Substitutions in a nanobody against a Filimonas tetratricopeptide repeat protein

The starting design is a nanobody that lays its CDR3 across the helices of a tetratricopeptide repeat-containing protein from Filimonas.

Target sequence: MKNTARFQHAFEAANDNNNHEAAIELYNLEIINDPNNYVAWNNRGISRVQLGIEQENRDLILDGISDFRKALEIADKNSIKGHDNAEANLEWANKILTDFD

Starting design: QVQLVESGGGLVQAGDSLRLACAASGITSDIYIMGWFRQAPGKEREYIARISRRSGSTYYADSVKGRYTISRDNAKNTAYLQMNSLKPEDTANYYCAAKVLTVSGGRLLLRNYWGQGTQVTVSS

Here is the predicted structure of the unmutated complex.
């Protein structure tokens, strides 16, 4: 998997600046550019869950769950090792969802 | 790391009120829910109330609904449990809990933290 400058900016927005809105927008652009970048799908899911918690917005958490499922689907289709992050994230996100009616 | 310290327990009469406090310290910025459990002798732990950090939305178990009120003071990183109309059946160790979400290495990390508990005894 190859990391673009856009992917790195998204990663920095989320992890260095805790700016999940910006990270989501940058991951959106990365996914348009490379829909098979399973790490971009996984990381958008993480930012959506974190933003959903911050805003108490259940729909954002559901969107993050959908992103994790897509990351798993892509990894499965390409026989990629390391998709276990998305599987673990899906499990955790479903538990988190129950905290927001 | 988060540490939780409960206070406010004691011995009271049926019909009395008590207010429990749970003070969180350490790295508390990622706490998104604080709550209370209780455990009576010989019984399983019961989840009784929680409050979200941001909106203040709440949940109560049916056993305490209408009698207990959870609240928070975000500036003090403290959750409170106001317990009214206490019954002997409310006798238990009351434990504070907190849920923390962090992210590391492409992974969500959900951690649960527990206090040491504070005893509430309601005599008839």
């Amino acid at each position: 998997m190859k990391n673009t400058a856009r992917f790195q900016h998204a990663f920095e927005a989320a992890n260095d600046n805790n700016n999940h809105e910006a990270a989501i927008e940058l991951y959106n652009l990365e996914i348009i550019n490379d829909p098979n970048n399973y790490v971009a799908w996984n990381n958008r899911g993480i930012s959506r869950v974190q933003l959903g918690i911050e805003q108490e917005n259940r729909d954002l958490i559901l969107d993050g769950i959908s992103d994790f499922r897509k990351a798993l689907e892509i990894a499965d289709k390409n026989s990629i090792k390391g998709h276990d992050n998305a599987e673990a994230n899906l499990e955790w996100a479903n538990k988190i969802l129950t905290d927001f009616d | 790391q988060v540490q939780l310290v409960e206070s406010g327990g004691g011995l009271v009469q049926a019909g009395d009120s008590l207010r429990l406090a749970c003070a969180a310290s350490g790295i508390t910025s990622d706490i998104y829910i604080m709550g209370w459990f209780r455990q009576a002798p010989g019984k399983e732990r019961e989840y009784i109330a929680r409050i979200s950090r941001r909106s203040g939305s709440t949940y109560y178990a049916d056993s305490v609904k209408g009698r207990y009120t959870i609240s928070r003071d975000n500036a003090k990183n403290t959750a409170y449990l106001q317990m009214n109309s206490l019954k002997p059946e409310d006798t238990a160790n009351y434990y504070c809990a907190a849920k923390v979400l962090t992210v590391s290495g492409g992974r969500l990390l959900l951690r649960n933290y527990w206090g040491q508990g504070t005893q509430v005894t309601v005599s008839s």

Residues are numbered sequentially along each chain, without an antibody numbering scheme. CDR3 covers the target's I46, V49, F68 and W92, CDR1 lies near its D99 and F100, and CDR2 reaches the loop carrying its E56. All structures and binding effects here are computed, and none has been tested experimentally. Each design is compared with the template, the best design so far.

1. The binder's L101, in CDR3, packs against the target's I53 and I96. Would you agree that L101F makes a better binder? The prediction disagrees: it is far worse, with no reliable pose. The rigid ring may not fit where leucine does.

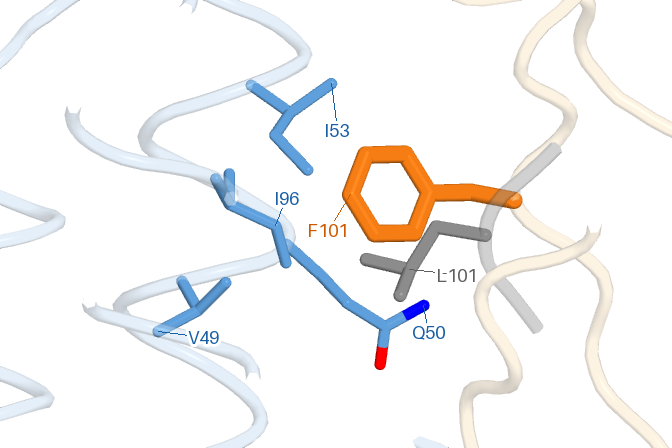
L101F overlaid on the earlier pose near target V49, Q50, I53 and I96, with the old side chain gray, the new one orange and target residues blue. The close-ups each come from a single predicted structure, whose polar contacts are dashed; the description keeps to bonds found in a majority of the models.

2. Does Y32L weaken or strengthen binding? This CDR1 tyrosine rests on the target's I53, D99 and F100 and hydrogen-bonds to D99. Predicted binding weakens greatly, and the placement becomes uncertain. Leucine is hydrophobic but lacks both the ring and the hydroxyl, either of which may matter.

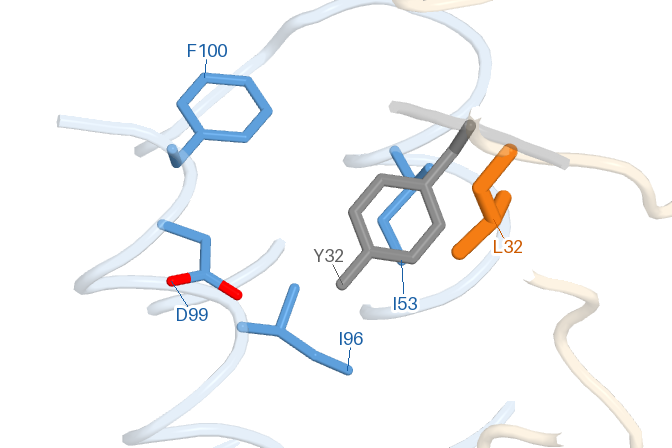
Y32L with target I53, I96, D99 and F100.

3. Y32N/L110P changes that tyrosine and a CDR3 leucine touching the target's W92. Would you expect weaker binding? Yes, much weaker binding is predicted, with no dependable pose. Asparagine offers less packing surface and proline constrains the backbone, but their effects cannot be separated.

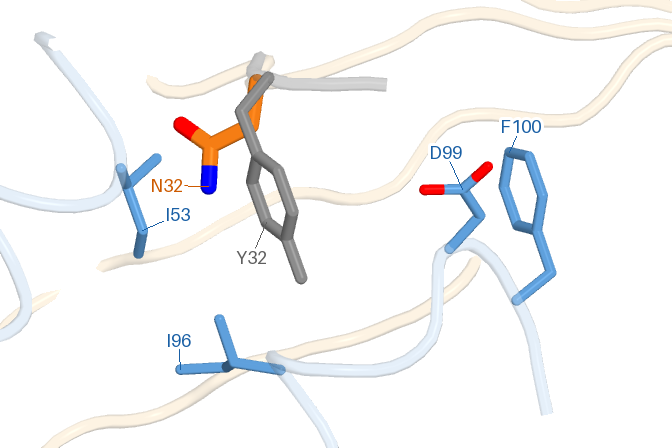
Y32N with target I53, I96, D99 and F100.

4. The binder's K99, in CDR3, forms a salt bridge with the target's D99. Is K99N worth keeping? No, it should bind far worse, and no convincing complex emerges. Short, neutral asparagine cannot supply the charge pairing that probably anchors this spot.

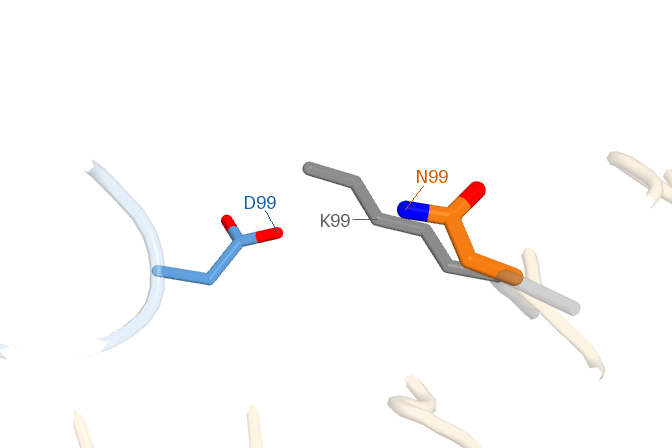
K99N overlaid on the earlier pose beside target D99.

5. Would S55L help or hurt? This CDR2 serine hydrogen-bonds to the target's E56 through both side chain and backbone. It is predicted to help, and the design becomes the template. Leucine keeps the backbone bond and packs against E56, while the binder's L108 gains a backbone bond to the target's W92. Covering the glutamate's carbon chain may be worth more than an exposed hydroxyl bond.

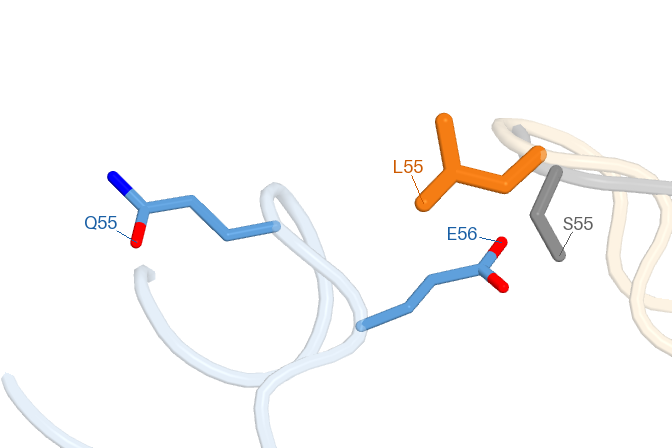
S55L with target Q55 and E56.

6. L55K/K99R replaces that new leucine on the target's E56 and the lysine paired with its D99. Do you agree that this improves binding? The models agree, and both substitutions enter the template. The binder's K55 retains the E56 contacts and adds a hydrogen bond to the backbone of target Q55. Its R99 keeps the salt bridge, and its L110 now also touches target I96. Long, positive side chains plausibly suit this acidic surface, though neither substitution can be credited alone.

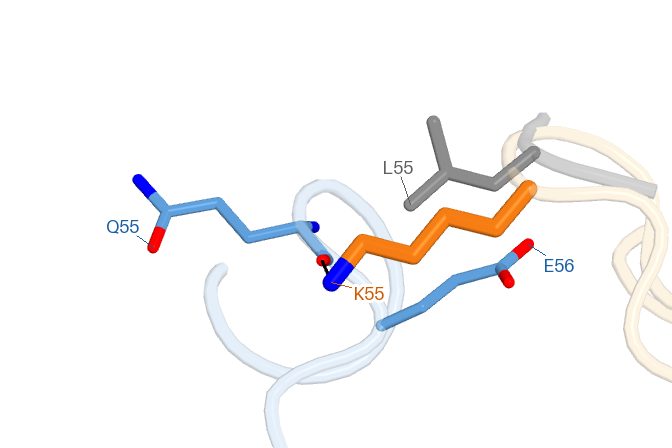
L55K with target Q55 and E56.

7. The binder's S57, in CDR2, only grazes the target's E56. Does S57G strengthen or weaken binding? It weakens predicted binding, even though glycine gains a backbone hydrogen bond to E56. The contacts do not explain this; perhaps the loop becomes too flexible.

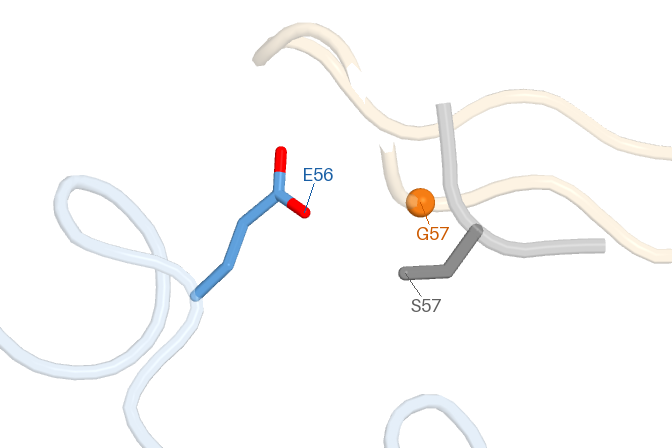
S57G with target E56.

8. The binder's L110 now lies against the target's W92 and I96. Would you anticipate a loss from L110D? Yes, a large one is predicted. Aspartate touches W92 but leaves I96, and the binder's Y32 loses its contacts with target D99 and F100. A negative charge probably suits this hydrophobic patch poorly, and the disturbance appears to reach CDR1.

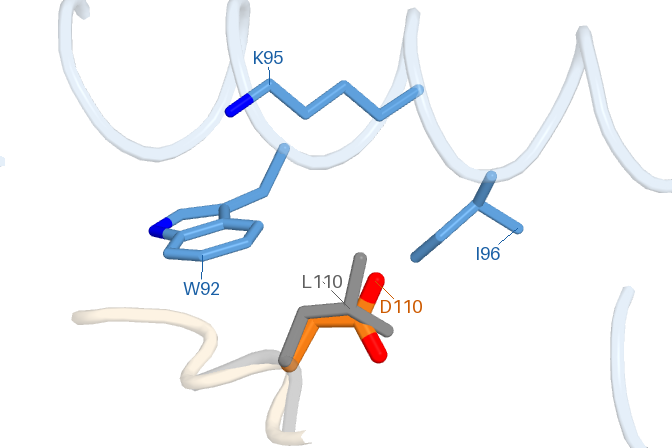
L110D with target W92, K95 and I96.

9. In CDR3, G105 makes a backbone hydrogen bond to the target's N85. Nearby, L108 nestles among the target's I46, V49, F68, N89 and W92, with backbone bonds to the last two. Should we keep G105N/L108T? No, it is expected to bind far worse and has no trustworthy pose. Threonine may underfill the pocket, or losing glycine may strain the loop.

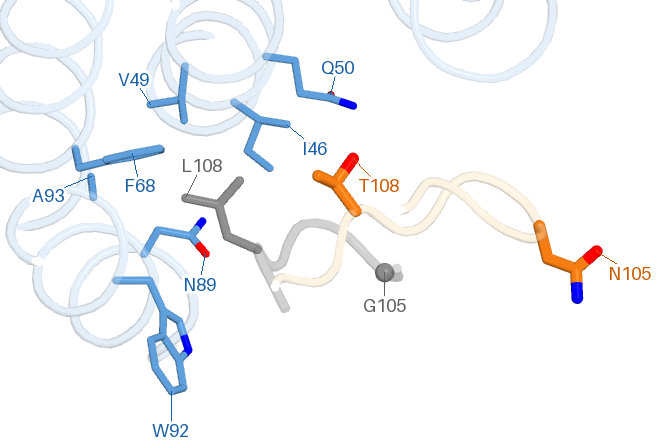
G105N/L108T overlaid on the earlier pose near target I46, V49, Q50, F68, N89, W92 and A93.

10. Would R99L/G105D help or hurt? It replaces the arginine paired with the target's D99 and the glycine bonded to its N85. It hurts badly in the prediction, leaving the pose unresolved. Losing the positive charge could be enough, as K99N suggests, but the aspartate may contribute.

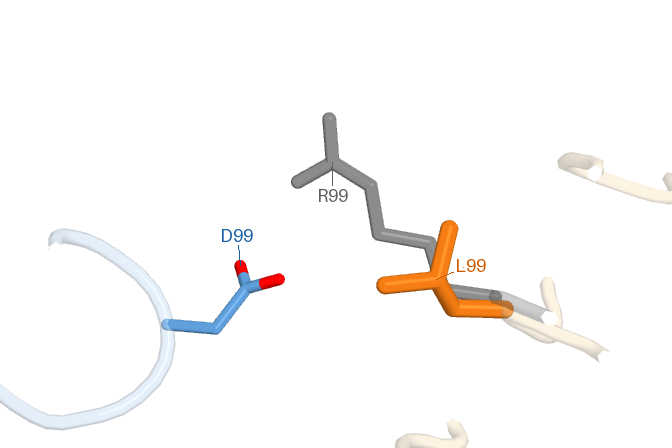
R99L overlaid on the earlier pose beside target D99.

11. L110V shortens the leucine on the target's W92 and I96. Would you agree that it binds better? Predicted binding is about equal, so the template stands. Valine keeps both contacts, although the binder's L101 loses touch with I96. Compared with aspartate, this suggests that hydrophobic character matters more here than exact length.

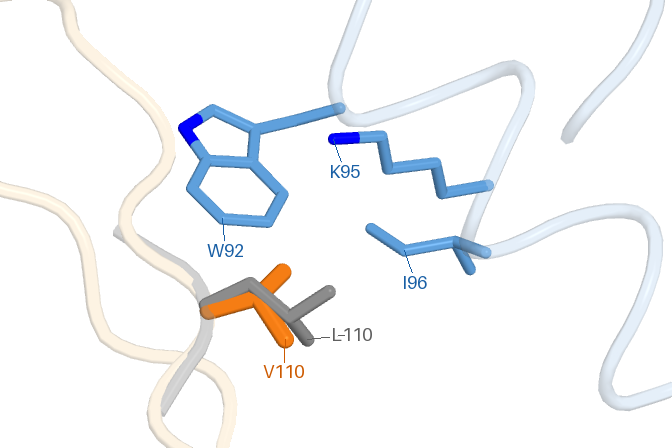
L110V with target W92, K95 and I96.

12. The binder's R50, in CDR2, packs on the target's D99 and hydrogen-bonds to its backbone. Does R50K weaken or strengthen binding? Neither; predicted binding holds steady, and arginine stays. Lysine forms a salt bridge with D99 instead, apparently an even trade.

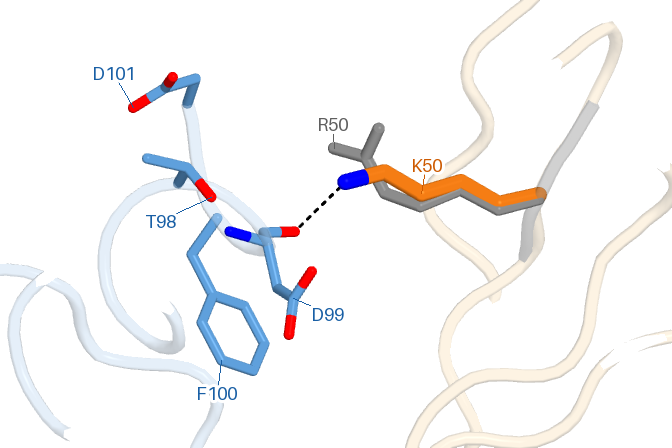
R50K with target T98, D99, F100 and D101.

13. S52L replaces a CDR2 serine that hydrogen-bonds to the target's E56. Would you expect weaker binding? No, better binding is predicted, and this becomes the template. Leucine packs against the target's E56 and F100, while the binder's R50 stops packing on target D99. The new hydrophobic contact probably outweighs the lost hydrogen bond.

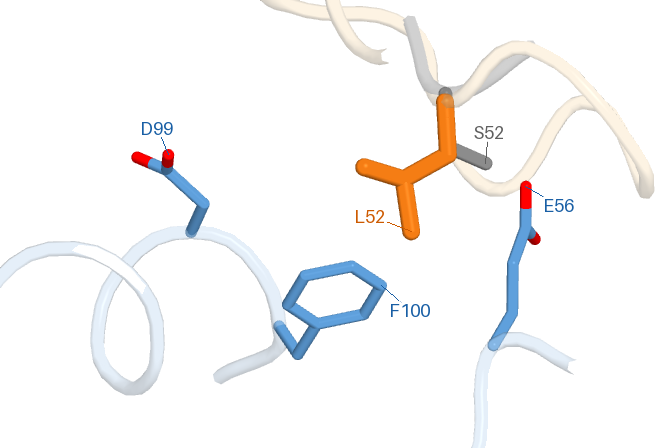
S52L with target E56, D99 and F100.

14. With L52 in place, the binder's R50 hydrogen-bonds to the backbone of target D99 and D101. Is R50K worth keeping in this setting? No, it should bind worse. Lysine bonds to the backbone of target T98 and D99 and packs on D99, and the binder's Y59 gains contact with target F100 and D101. However, the binder's Y32 leaves F100, and its R54 loses a hydrogen bond to the backbone of target E54. The cost of a substitution seems to depend on its neighbors.

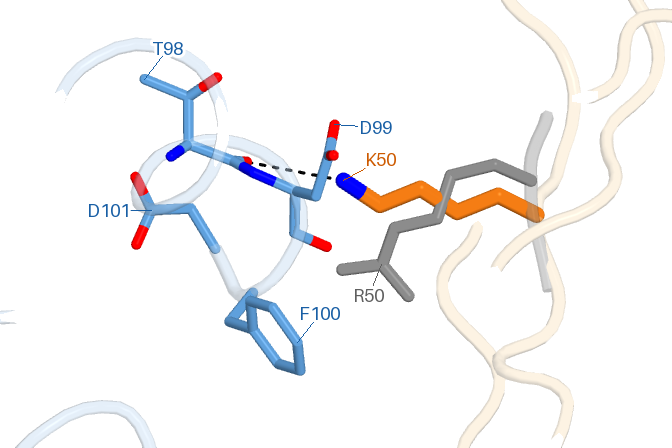
R50K with target T98, D99, F100 and D101.

15. Y32H/L110F alters the tyrosine on the target's I53, D99 and F100 and the leucine on its W92 and I96. Does it help or hurt? It is predicted to hurt severely, with no credible pose. Histidine may lack tyrosine's reach, or phenylalanine may crowd its site; the pair does not tell us which.

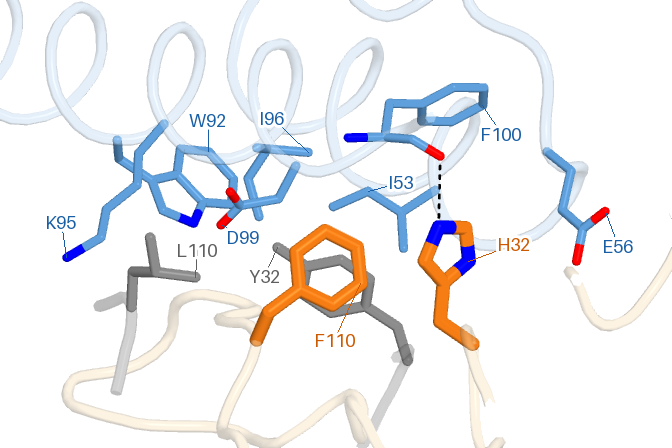
Y32H/L110F with target I53, E56, W92, K95, I96, D99 and F100.

16. The binder's R54, in CDR2, packs on the target's E54 and E56 and hydrogen-bonds to both. Do you agree that R54S is an improvement? The modeled binding is about equal, so arginine remains. Serine bonds to the target's E56 and to the backbone of its I53 and E54. Elsewhere, gains such as binder Y32 touching target I96 may offset lost CDR3 packing on target I53 and V49.

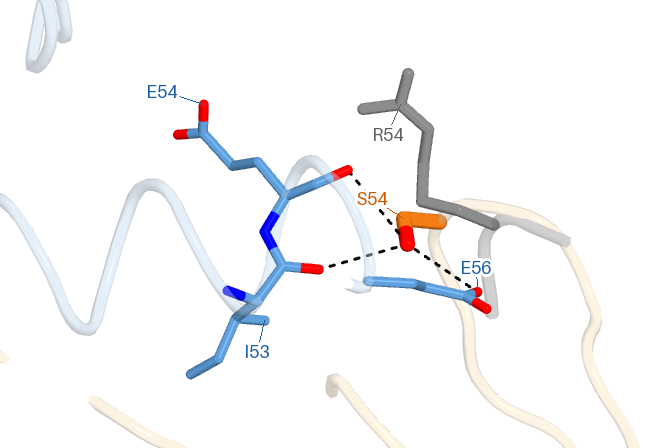
R54S with target I53, E54 and E56.

The best design overall carries S52L/S55K/K99R. It has a confidently modeled interface and is predicted to bind far better than the starting design.

Final design: QVQLVESGGGLVQAGDSLRLACAASGITSDIYIMGWFRQAPGKEREYIARILRRKGSTYYADSVKGRYTISRDNAKNTAYLQMNSLKPEDTANYYCAARVLTVSGGRLLLRNYWGQGTQVTVSS

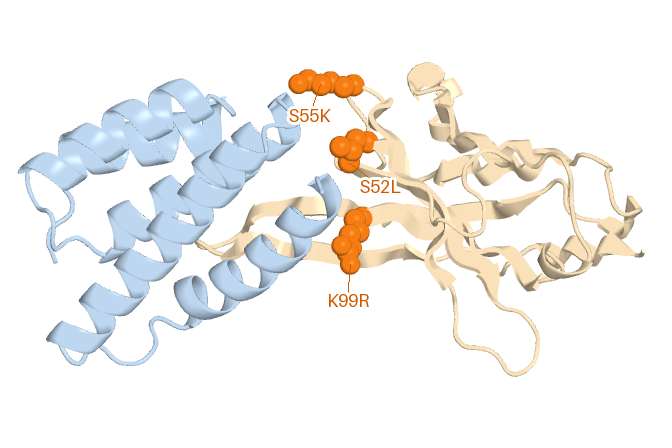
The final complex, with the target pale blue, the binder pale orange and side chains that differ from the start as orange spheres.

What does this target want from a binder? The predictions favor aliphatic CDR3 side chains on its helices: leucine at binder positions 101 and 108, and leucine or valine at 110. Around the target's D99, they favor tyrosine at binder position 32, a positive charge at 99, and arginine at 50 once L52 is present. Near the target's E56, they favor leucine at 52 and a longer side chain at 55, lysine in the best design, while 54 accepts arginine or serine.

They argue against replacing the binder's Y32, neutralizing its position 99, or placing phenylalanine at 101, aspartate at 110 or glycine at 57. The binder's G105 and L108 are best left alone, although they are only ever changed alongside another substitution.